# Substitutions in a nanobody directed at a RelE/ParE family toxin

Our target is a type II toxin-antitoxin system RelE/ParE family toxin from Chitinophagaceae: MPKYFITKKAVEDLTAIWEYTFETWSERQADKYYAMLAATFEQILEHPEMGKKYPEVDAGLMGLRVGKHIVFYRMMPANDIEVIRILHQSMDLKSRMEE

Our starting nanobody, numbered sequentially along its chain, is: EVQLVESGGGLVQPGGSLRLSCAASGRTYSINLQAWFRQAPGQEREFVAGINTKGSFQLYADSVRGRFTNSRDNSKNTLYLQMNSLRAEDTAVYYCAATRSFLLLNLLRPSSQDYWGQGTLVTVSS

Here is the predicted structure of the unmutated complex.
């Protein structure tokens, strides 16, 4: 059964997104947006080719737009995936990916 | 109420392997995330590995990535940690933990865990 792995950096990205949404709107909206992002990880696991290729950022990197963010991931053996980062669509993606 | 019981700790030489088990009982249907933490003498508990109860998600501390594998047997409500290529710095009491939270940020934090096991000692020594 395929699995998704998430990096600690991507967990930090999720945390920052949840905290920002909480402070800007509400806990209910933060949980809702978080749930949308988390559901996307399962969708990518089922259909790992659905994302866009981002070779300009890093070779082999895939990305799927969700709301205002892009979920960046790589395909792994055995149909597993690894979620690398979750970055706002307006960010300098290459610079933030190398952090 | 949920009860977690760890087992499988012991003494092993560097480079060796151990498999830890965490048997869960009680109202386990409310658990969304489980984790392994460890605590060396004089240190705070640190996150080692995390998993969701569906088994589709994996998160590892950088220090154990590639060496440790987390898995669940849902028919037995049992979480496993396969520890390979053990090093002296892996010596610690290992704790199984569980949370009702679905937020991954809470998986990393000892203060966010709703349930803890009693711990099992792993000693890596030549």
């Amino acid at each position: 059964m395929p699995k998704y792995f998430i990096t600690k950096k991507a967990v930090e990205d999720l945390t920052a997104i949840w905290e920002y949404t909480f402070e800007t709107w509400s806990e209910r909206q933060a949980d809702k947006y978080y749930a949308m992002l988390a559901a996307t990880f399962e969708q990518i696991l089922e259909h790992p080719e659905m994302g866009k290729k981002y070779p300009e950022v890093d070779a082999g990197l895939m990305g799927l737009r969700v709301g205002k963010h892009i979920v960046f991931y790589r395909m792994m053996p055995a149909n597993d995936i690894e979620v690398i980062r979750i970055l706002h669509q307006s960010m300098d993606l290459k610079s933030r990916m190398e952090e | 109420e949920v009860q977690l019981v760890e087992s499988g700790g012991g003494l092993v030489q560097p480079g060796g392997s151990l498999r830890l088990s965490c048997a869960a009982s009680g109202r386990t249907y409310s658990i969304n995330l489980q984790a392994w933490f460890r605590q060396a003498p004089g240190q705070e508990r640190e996150f080692v590995a995390g998993i969701n109860t569906k088994g589709s998600f994996q998160l590892y501390a950088d220090s154990v990535r590639g060496r440790f594998t987390n898995s669940r047997d849902n028919s037995k409500n049992t979480l496993y940690l396969q520890m390979n290529s053990l090093r002296a710095e892996d010596t610690a009491v290992y704790y199984c933990a569980a949370t009702r939270s679905f937020l991954l940020l809470n998986l990393l934090r000892p203060s966010s865990q709703d349930y803890w096991g009693q711990g099992t000692l792993v000693t890596v020594s030549s």

The structures and binding effects we discuss are model predictions, so experiments might tell a different story.

## Ser56Leu and Leu105Arg

In the binder's CDR2, Ser56 lies against target Tyr4, pairs with its backbone and hydrogen-bonds to target Glu42. In CDR3, Leu105 rests on target Thr15.

Predicted affinity improves with Ser56Leu and Leu105Arg, so we carry both forward. Leu56 keeps the backbone pairing and adds contact with target Met1, while Arg105 forms a salt bridge to target Glu19. Either gain could be responsible.

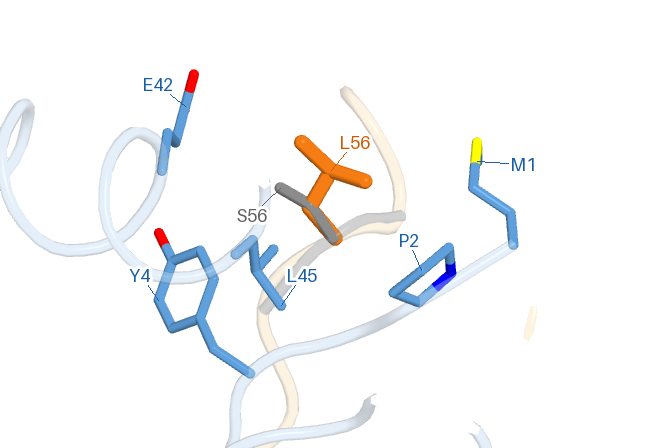
Ser56Leu near target Met1, Tyr4 and Glu42, with the old side chain gray, the new one orange and target residues blue. Here and below, any dashes link polar atoms that lie close in one sampled model; the text counts only contacts that most of the models share.

## Gln58Leu and Leu103Phe

Binder Gln58 lies across target Lys3 and Phe5, with backbone hydrogen bonds to Tyr4 and Ile6. Binder Leu103 touches the target's helical residues Trp18 and Tyr34.

This variant is expected to bind about as well as the best design so far, and we keep neither substitution. Both new residues simply retain their predecessors' partners.

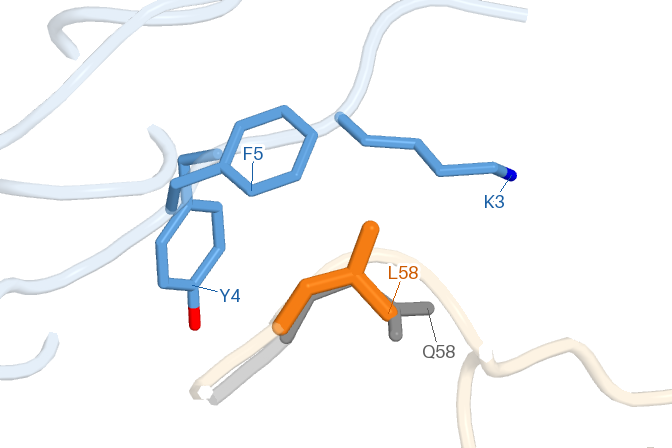
Gln58Leu beside target Lys3, Tyr4 and Phe5.

## Phe57Met and Leu103Phe

Now Leu103Phe, facing target Trp18 and Tyr34, accompanies a substitution at binder Phe57, which rests on target Tyr4 and Ile6.

The prediction is a far better binder, and both substitutions stay. Each keeps its partners, and binder Leu59 gains contact with target Lys8 and Val11. Flexible methionine may let CDR2 settle more closely, while phenylalanine suits aromatic neighbors. The previous variant hints that Met57 matters, without isolating it.

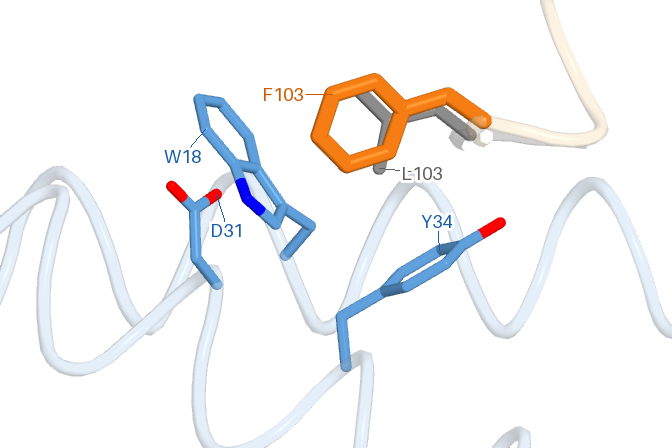
Leu103Phe among target Trp18, Asp31 and Tyr34.

## Lys54Tyr and Leu59Thr

Binder Lys54 makes a salt bridge with target Glu42, and binder Leu59 spans target Ile6, Thr7, Lys8 and Val11.

Modelled binding falls far below the best design so far. Tyr54 finds no lasting partner. Thr59 hydrogen-bonds to the backbone of target Ile6 but touches only that residue. Losing both a charge pair and nonpolar coverage probably outweighs the new bond.

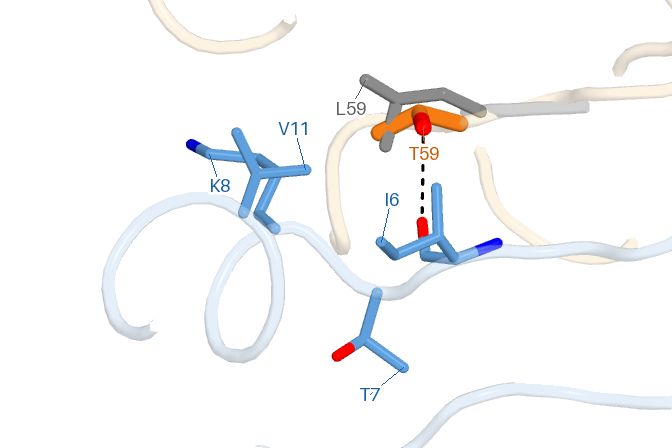
Leu59Thr with target Ile6, Thr7, Lys8 and Val11.

## Gly55Arg, Leu56Ile and Met57Val

Here three binder neighbors change. Gly55 grazes target Lys3, Leu56 contacts target Met1 and Glu42, and Met57 covers target Tyr4 and Ile6.

With these substitutions, the nanobody is predicted to grip more loosely. Arg55 hardly engages, Ile56 trades its side-chain partners for Tyr4, and the shorter Val57 loses Ile6. The salt bridges from binder Lys54 and Arg105 also disappear, so several losses may contribute.

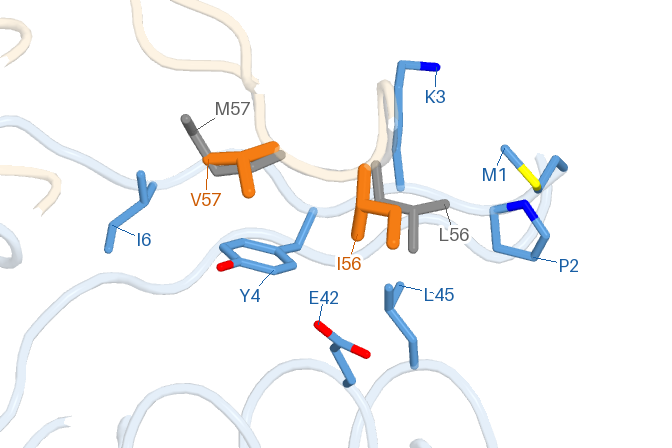
Leu56Ile and Met57Val near target Met1, Tyr4, Ile6 and Glu42.

## Met57Arg and Leu104Val

Binder Met57 and Leu104 both touch target Ile6. Leu104 also contacts target Val11 and hydrogen-bonds through its backbone to target Tyr34.

For predicted binding, this pair is very harmful. No reliable placement emerges, so we cannot read new contacts. One plausible cause is the cost of burying arginine's charge against target Tyr4 and Ile6.

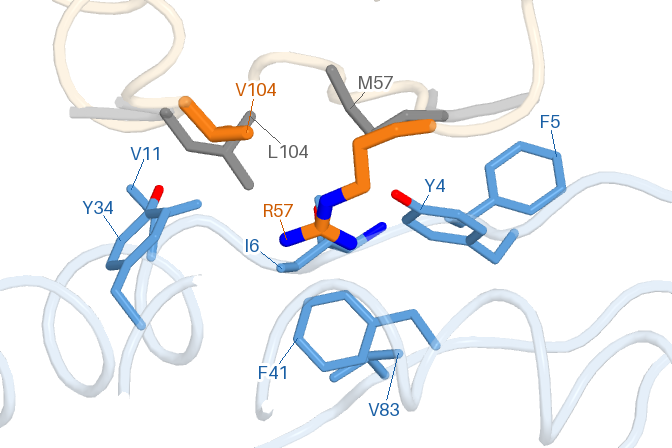
Met57Arg and Leu104Val overlaid on the earlier design's pose, near target Tyr4, Ile6, Val11 and Tyr34.

## Leu56Phe and Leu104Val

This time Leu104Val, beside target Ile6 and Val11, comes with an aromatic ring replacing binder Leu56, which touches target Met1 and Glu42.

Computed affinity is reduced. Phe56 exchanges Met1 for Tyr4, Val104 no longer reaches Ile6, and binder Lys54 loses its salt bridge. The ring may disturb that neighboring charge pair, though the smaller valine could also cost something.

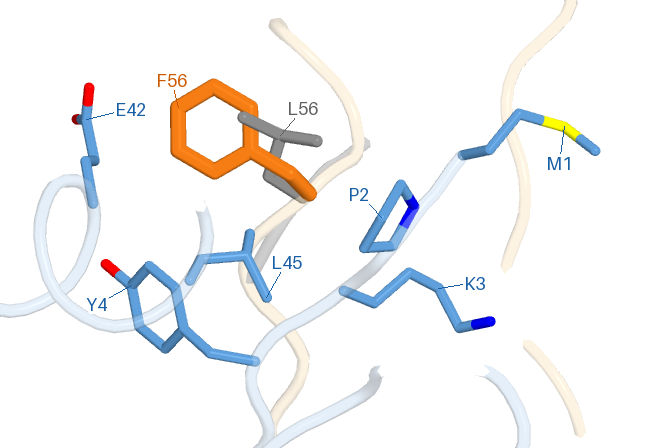
Leu56Phe near target Met1, Tyr4 and Glu42.

## Leu56Phe and Leu104Pro

We repeat Leu56Phe near target Met1 and Glu42, and put proline at binder Leu104, whose backbone bonds to target Tyr34.

This variant is predicted to bind far worse than the best design so far. The Lys54 salt bridge goes again. Pro104 touches target Val11 and Tyr34 but loses the hydrogen bond. Proline has no backbone NH and constrains the loop, which may explain the steeper drop than with valine.

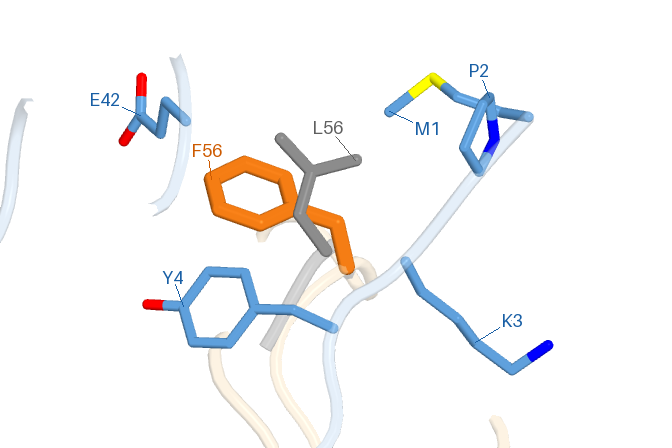
Leu56Phe beside target Lys3, Tyr4 and Glu42.

## Gln58Leu and Leu59Trp

Binder Gln58 pairs with the backbone of target Tyr4 and Ile6, and binder Leu59 covers target Ile6, Thr7, Lys8 and Val11.

The model gives us a much poorer binder. Trp59 retains only Lys8 and Val11, and Leu58 lacks the backbone bond to Ile6. Since Leu58 kept that bond earlier, bulky tryptophan may be prying the strands apart.

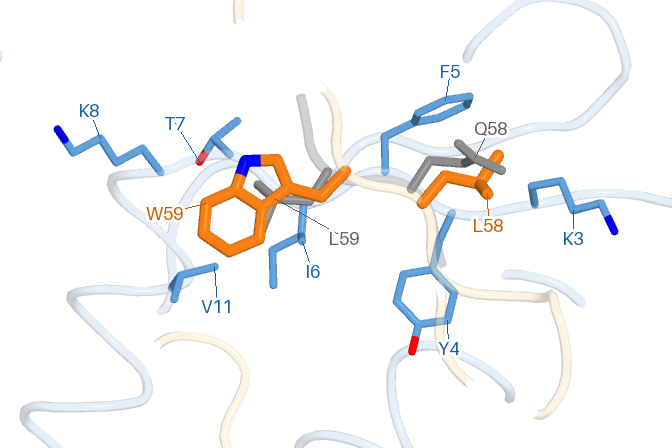
Gln58Leu and Leu59Trp along target Lys3 through Lys8 and Val11.

## Met57Asp and Leu104Ile

We return to binder Met57, on target Tyr4 and Ile6, and binder Leu104, on target Ile6 and Val11.

Binding moves sharply downward in the model, which cannot place this variant with confidence. Both charges tried at position 57 now share that result, suggesting a need for a nonpolar side chain, although each came with a substitution at 104.

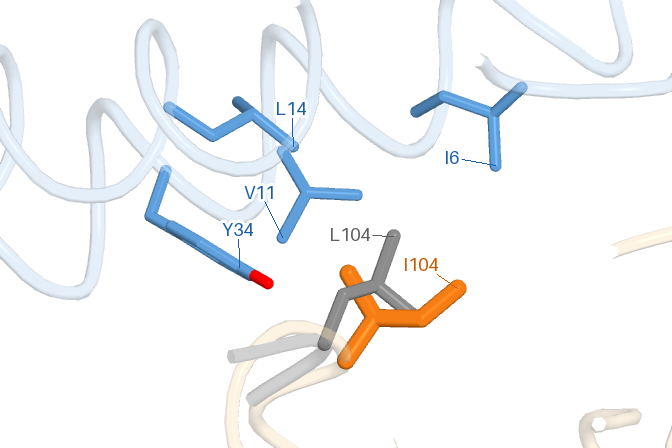
Leu104Ile superimposed on the earlier design's pose, with target Ile6, Val11, Leu14 and Tyr34.

## Gly55Asp, Leu59Arg and Arg105Ser

Binder Gly55 skims target Lys3, binder Leu59 covers the patch from Ile6 to Val11, and binder Arg105 contacts target Thr15 and Glu19.

We expect a much looser grip, and the complex has no dependable geometry. Arginine may fit poorly on a partly nonpolar patch beside target Lys8, while serine cannot form a salt bridge. We cannot apportion the loss.

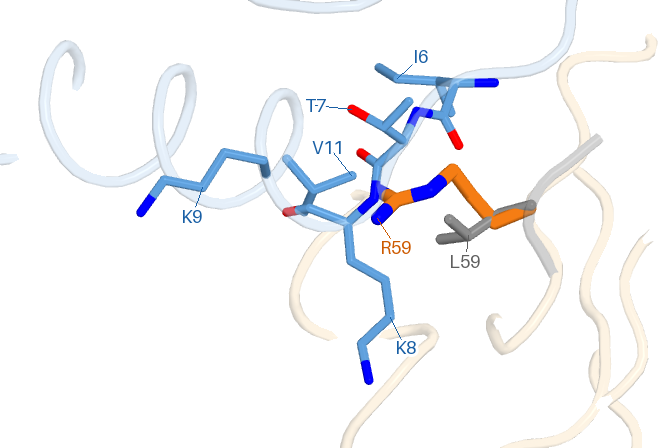
Leu59Arg placed on the earlier design's pose, near target Ile6, Lys8, Lys9 and Val11.

## Thr53Val, Gln58Leu and Arg109Leu

Binder Thr53 and Arg109 have no persistent target contacts, while binder Gln58 lies over target Lys3 and Phe5.

These substitutions benefit predicted binding, and all three join the best design so far. Val53 and Leu109 still make no steady contact, Leu58 keeps the same partners, and binder Arg105 loses its bridge to target Glu19. The contacts do not explain this gain.

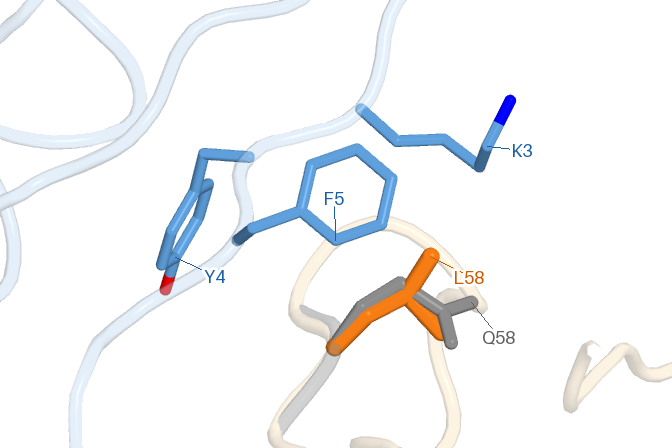
Gln58Leu against target Lys3, Tyr4 and Phe5.

## Leu56Arg and Leu104Pro

In this updated binder, Leu56 touches target Met1, and Leu104 contacts target Val11 and bonds to Tyr34.

Predicted affinity drops. Arg56 gains a hydrogen bond to the backbone of target Pro2 and a salt bridge to Glu42, but binder Lys54 loses its own bridge there. Pro104 again lacks the Tyr34 bond. Arginine seems to replace one charge pair with another, perhaps leaving proline's cost unpaid.

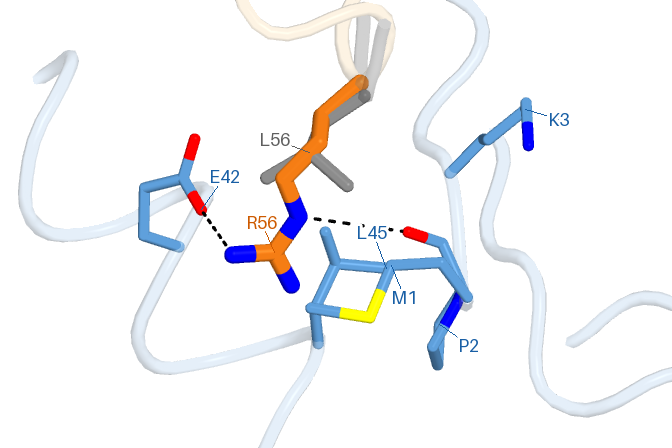
Leu56Arg near target Met1, Pro2 and Glu42.

## Asn52Trp, Leu59Ile and Phe103Tyr

Binder Asn52 brushes target Tyr4, binder Leu59 contacts target Ile6, Thr7 and Lys8, and binder Phe103 meets target Trp18 and Tyr34.

The variant binds far worse, according to the model. Tyr103 adds a hydrogen bond to target Asp31, and binder Arg105 regains Glu19. However, Trp52 scarcely engages, Ile59 loses Thr7, and the Lys54 salt bridge breaks. A poorer CDR2 fit may outweigh the CDR3 gains.

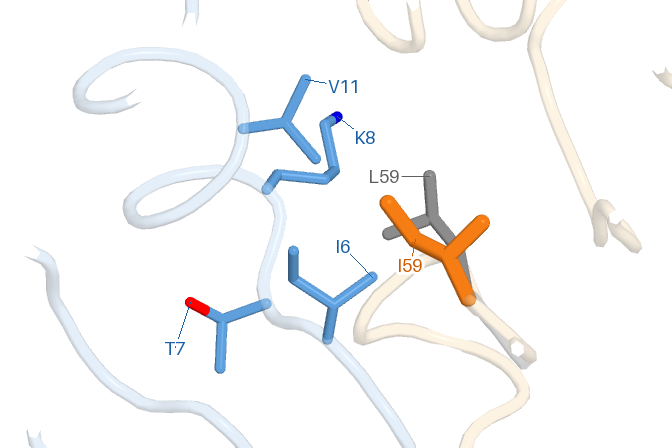
Leu59Ile with target Ile6, Thr7, Lys8 and Val11.

## Leu58Met and Leu104Trp

Binder Leu58 rests on target Lys3 and Phe5, and binder Leu104 on target Val11.

The prediction is a weaker binder. Met58 preserves its contacts. Trp104 keeps the Tyr34 bond and trades Val11 for target Tyr4, Ile6, Leu14, Ala38 and Phe41. That wider reach does not explain a loss, though fitting so large a ring might introduce strain.

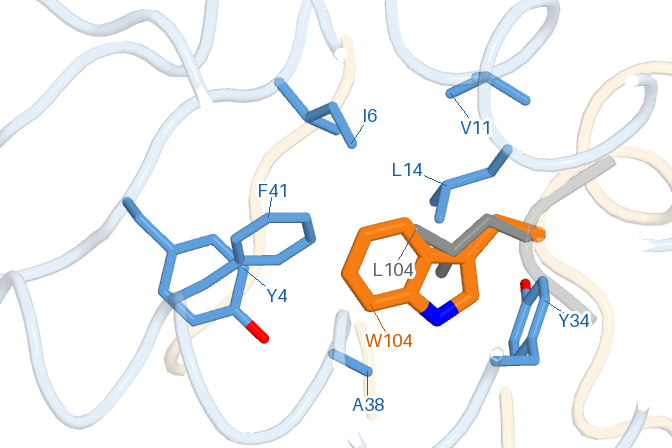
Leu104Trp among target Tyr4, Ile6, Leu14, Ala38 and Phe41.

## Leu56Ile, Leu58Tyr and Leu104Ile

Three binder leucines change: Leu56 on target Met1, Leu58 on target Lys3 and Phe5, and Leu104 on target Val11.

Modelled binding moves neither up nor down appreciably, so the best design so far stands. Ile56 swaps Met1 for Glu42, while Tyr58 and Ile104 keep their partners. Backbone bonds and the Lys54 salt bridge survive, which may explain the tolerance.

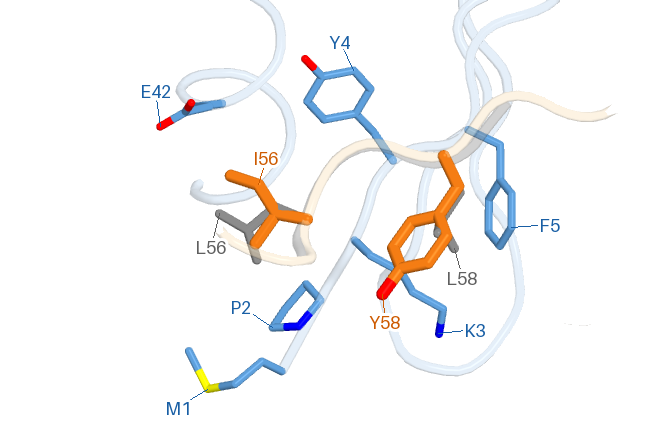
Leu58Tyr and Leu56Ile near target Met1, Lys3, Phe5 and Glu42.

## Gly55Thr, Met57Leu and Leu58Phe

Binder Gly55 lightly touches target Lys3, while binder Met57 and Leu58 together cover the target strand from Lys3 to Ile6.

The predicted grip is much looser. Leu57 and Phe58 retain their partners. Thr55 hydrogen-bonds to target Tyr4 and presses against Glu42, which loses its bridge to binder Lys54. A side chain at 55 may disrupt a turn that suits glycine.

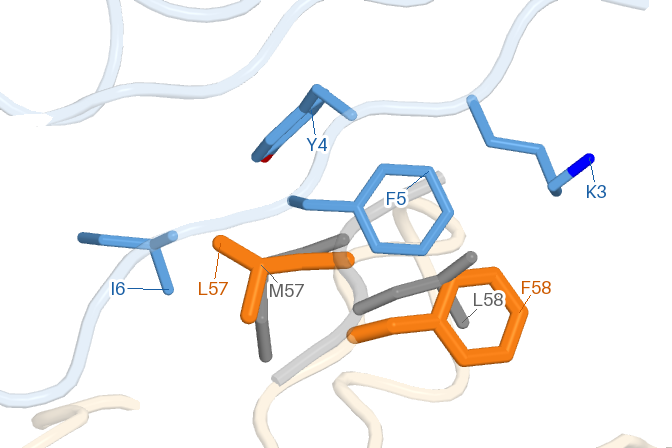
Leu58Phe and Met57Leu along target Lys3, Tyr4, Phe5 and Ile6.

## Leu56Trp, Leu58Gly and Arg105Thr

Binder Leu56 contacts target Met1, binder Leu58 covers target Lys3 and Phe5, and binder Arg105 leans on target Thr15.

This combination badly harms computed binding. Thr105 adds a hydrogen bond to Thr15, but Trp56 leaves Met1 for Glu42 and the Lys54 salt bridge disappears. Gly58 keeps only its backbone bonds, suggesting that strand pairing also needs side-chain coverage.

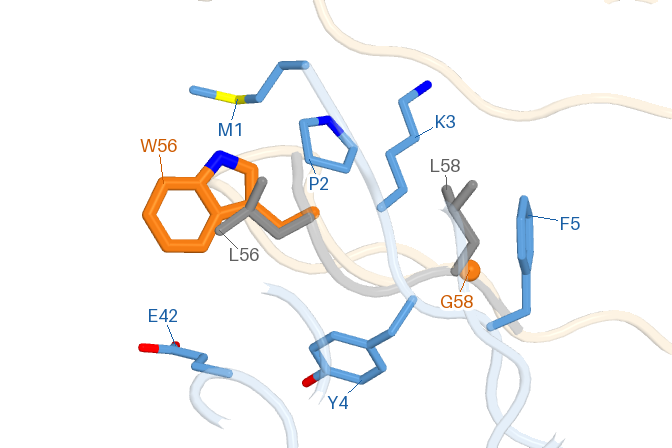
Leu56Trp and Leu58Gly near target Met1, Lys3, Phe5 and Glu42.

## What this target wants from a binder

The best design overall carries Thr53Val, Ser56Leu, Phe57Met, Gln58Leu, Leu103Phe, Leu105Arg and Arg109Leu. It has a confidently modelled interface and is predicted to bind far better than the starting nanobody.

Its sequence is: EVQLVESGGGLVQPGGSLRLSCAASGRTYSINLQAWFRQAPGQEREFVAGINVKGLMLLYADSVRGRFTNSRDNSKNTLYLQMNSLRAEDTAVYYCAATRSFFLRNLLLPSSQDYWGQGTLVTVSS

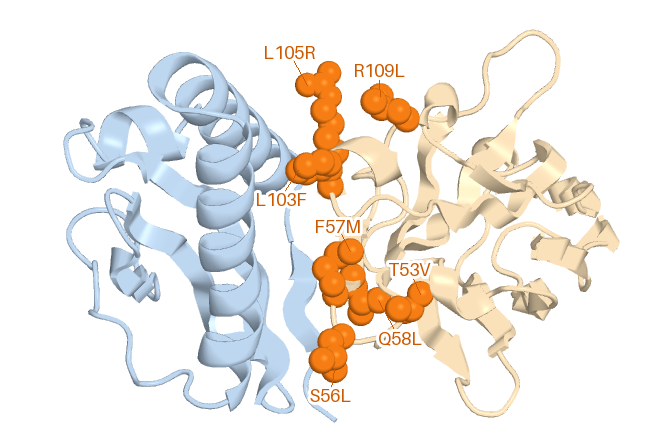
The final complex, with the target pale blue, the binder pale orange and side chains differing from the start as orange spheres.

The predictions favor a CDR2 whose backbone, at binder positions 56 and 58, pairs with target Tyr4 and Ile6. They favor an aliphatic residue at 56, methionine at 57 and leucine at 59, while 58 accepts several sizeable side chains. Binder Lys54 should reach target Glu42, since every variant seen to lose that bridge fares worse. In the framework, Tyr60 rests on target Phe5 and Arg65 pairs with target Glu82, though neither is varied here.

In CDR3, the predictions favor phenylalanine at 103 against target Trp18 and Tyr34, and leucine or isoleucine at 104 with its backbone bond to Tyr34 intact. Binder Arg105 rests on target Thr15, and its bridge to Glu19 appears dispensable.

With the caution that substitutions always come in groups, the predictions argue against charges at 57, replacing Gly55 or Leu59, large rings at 56, glycine at 58, and proline or tryptophan at 104. New contacts seem to count for little when they cost the existing CDR2 fit.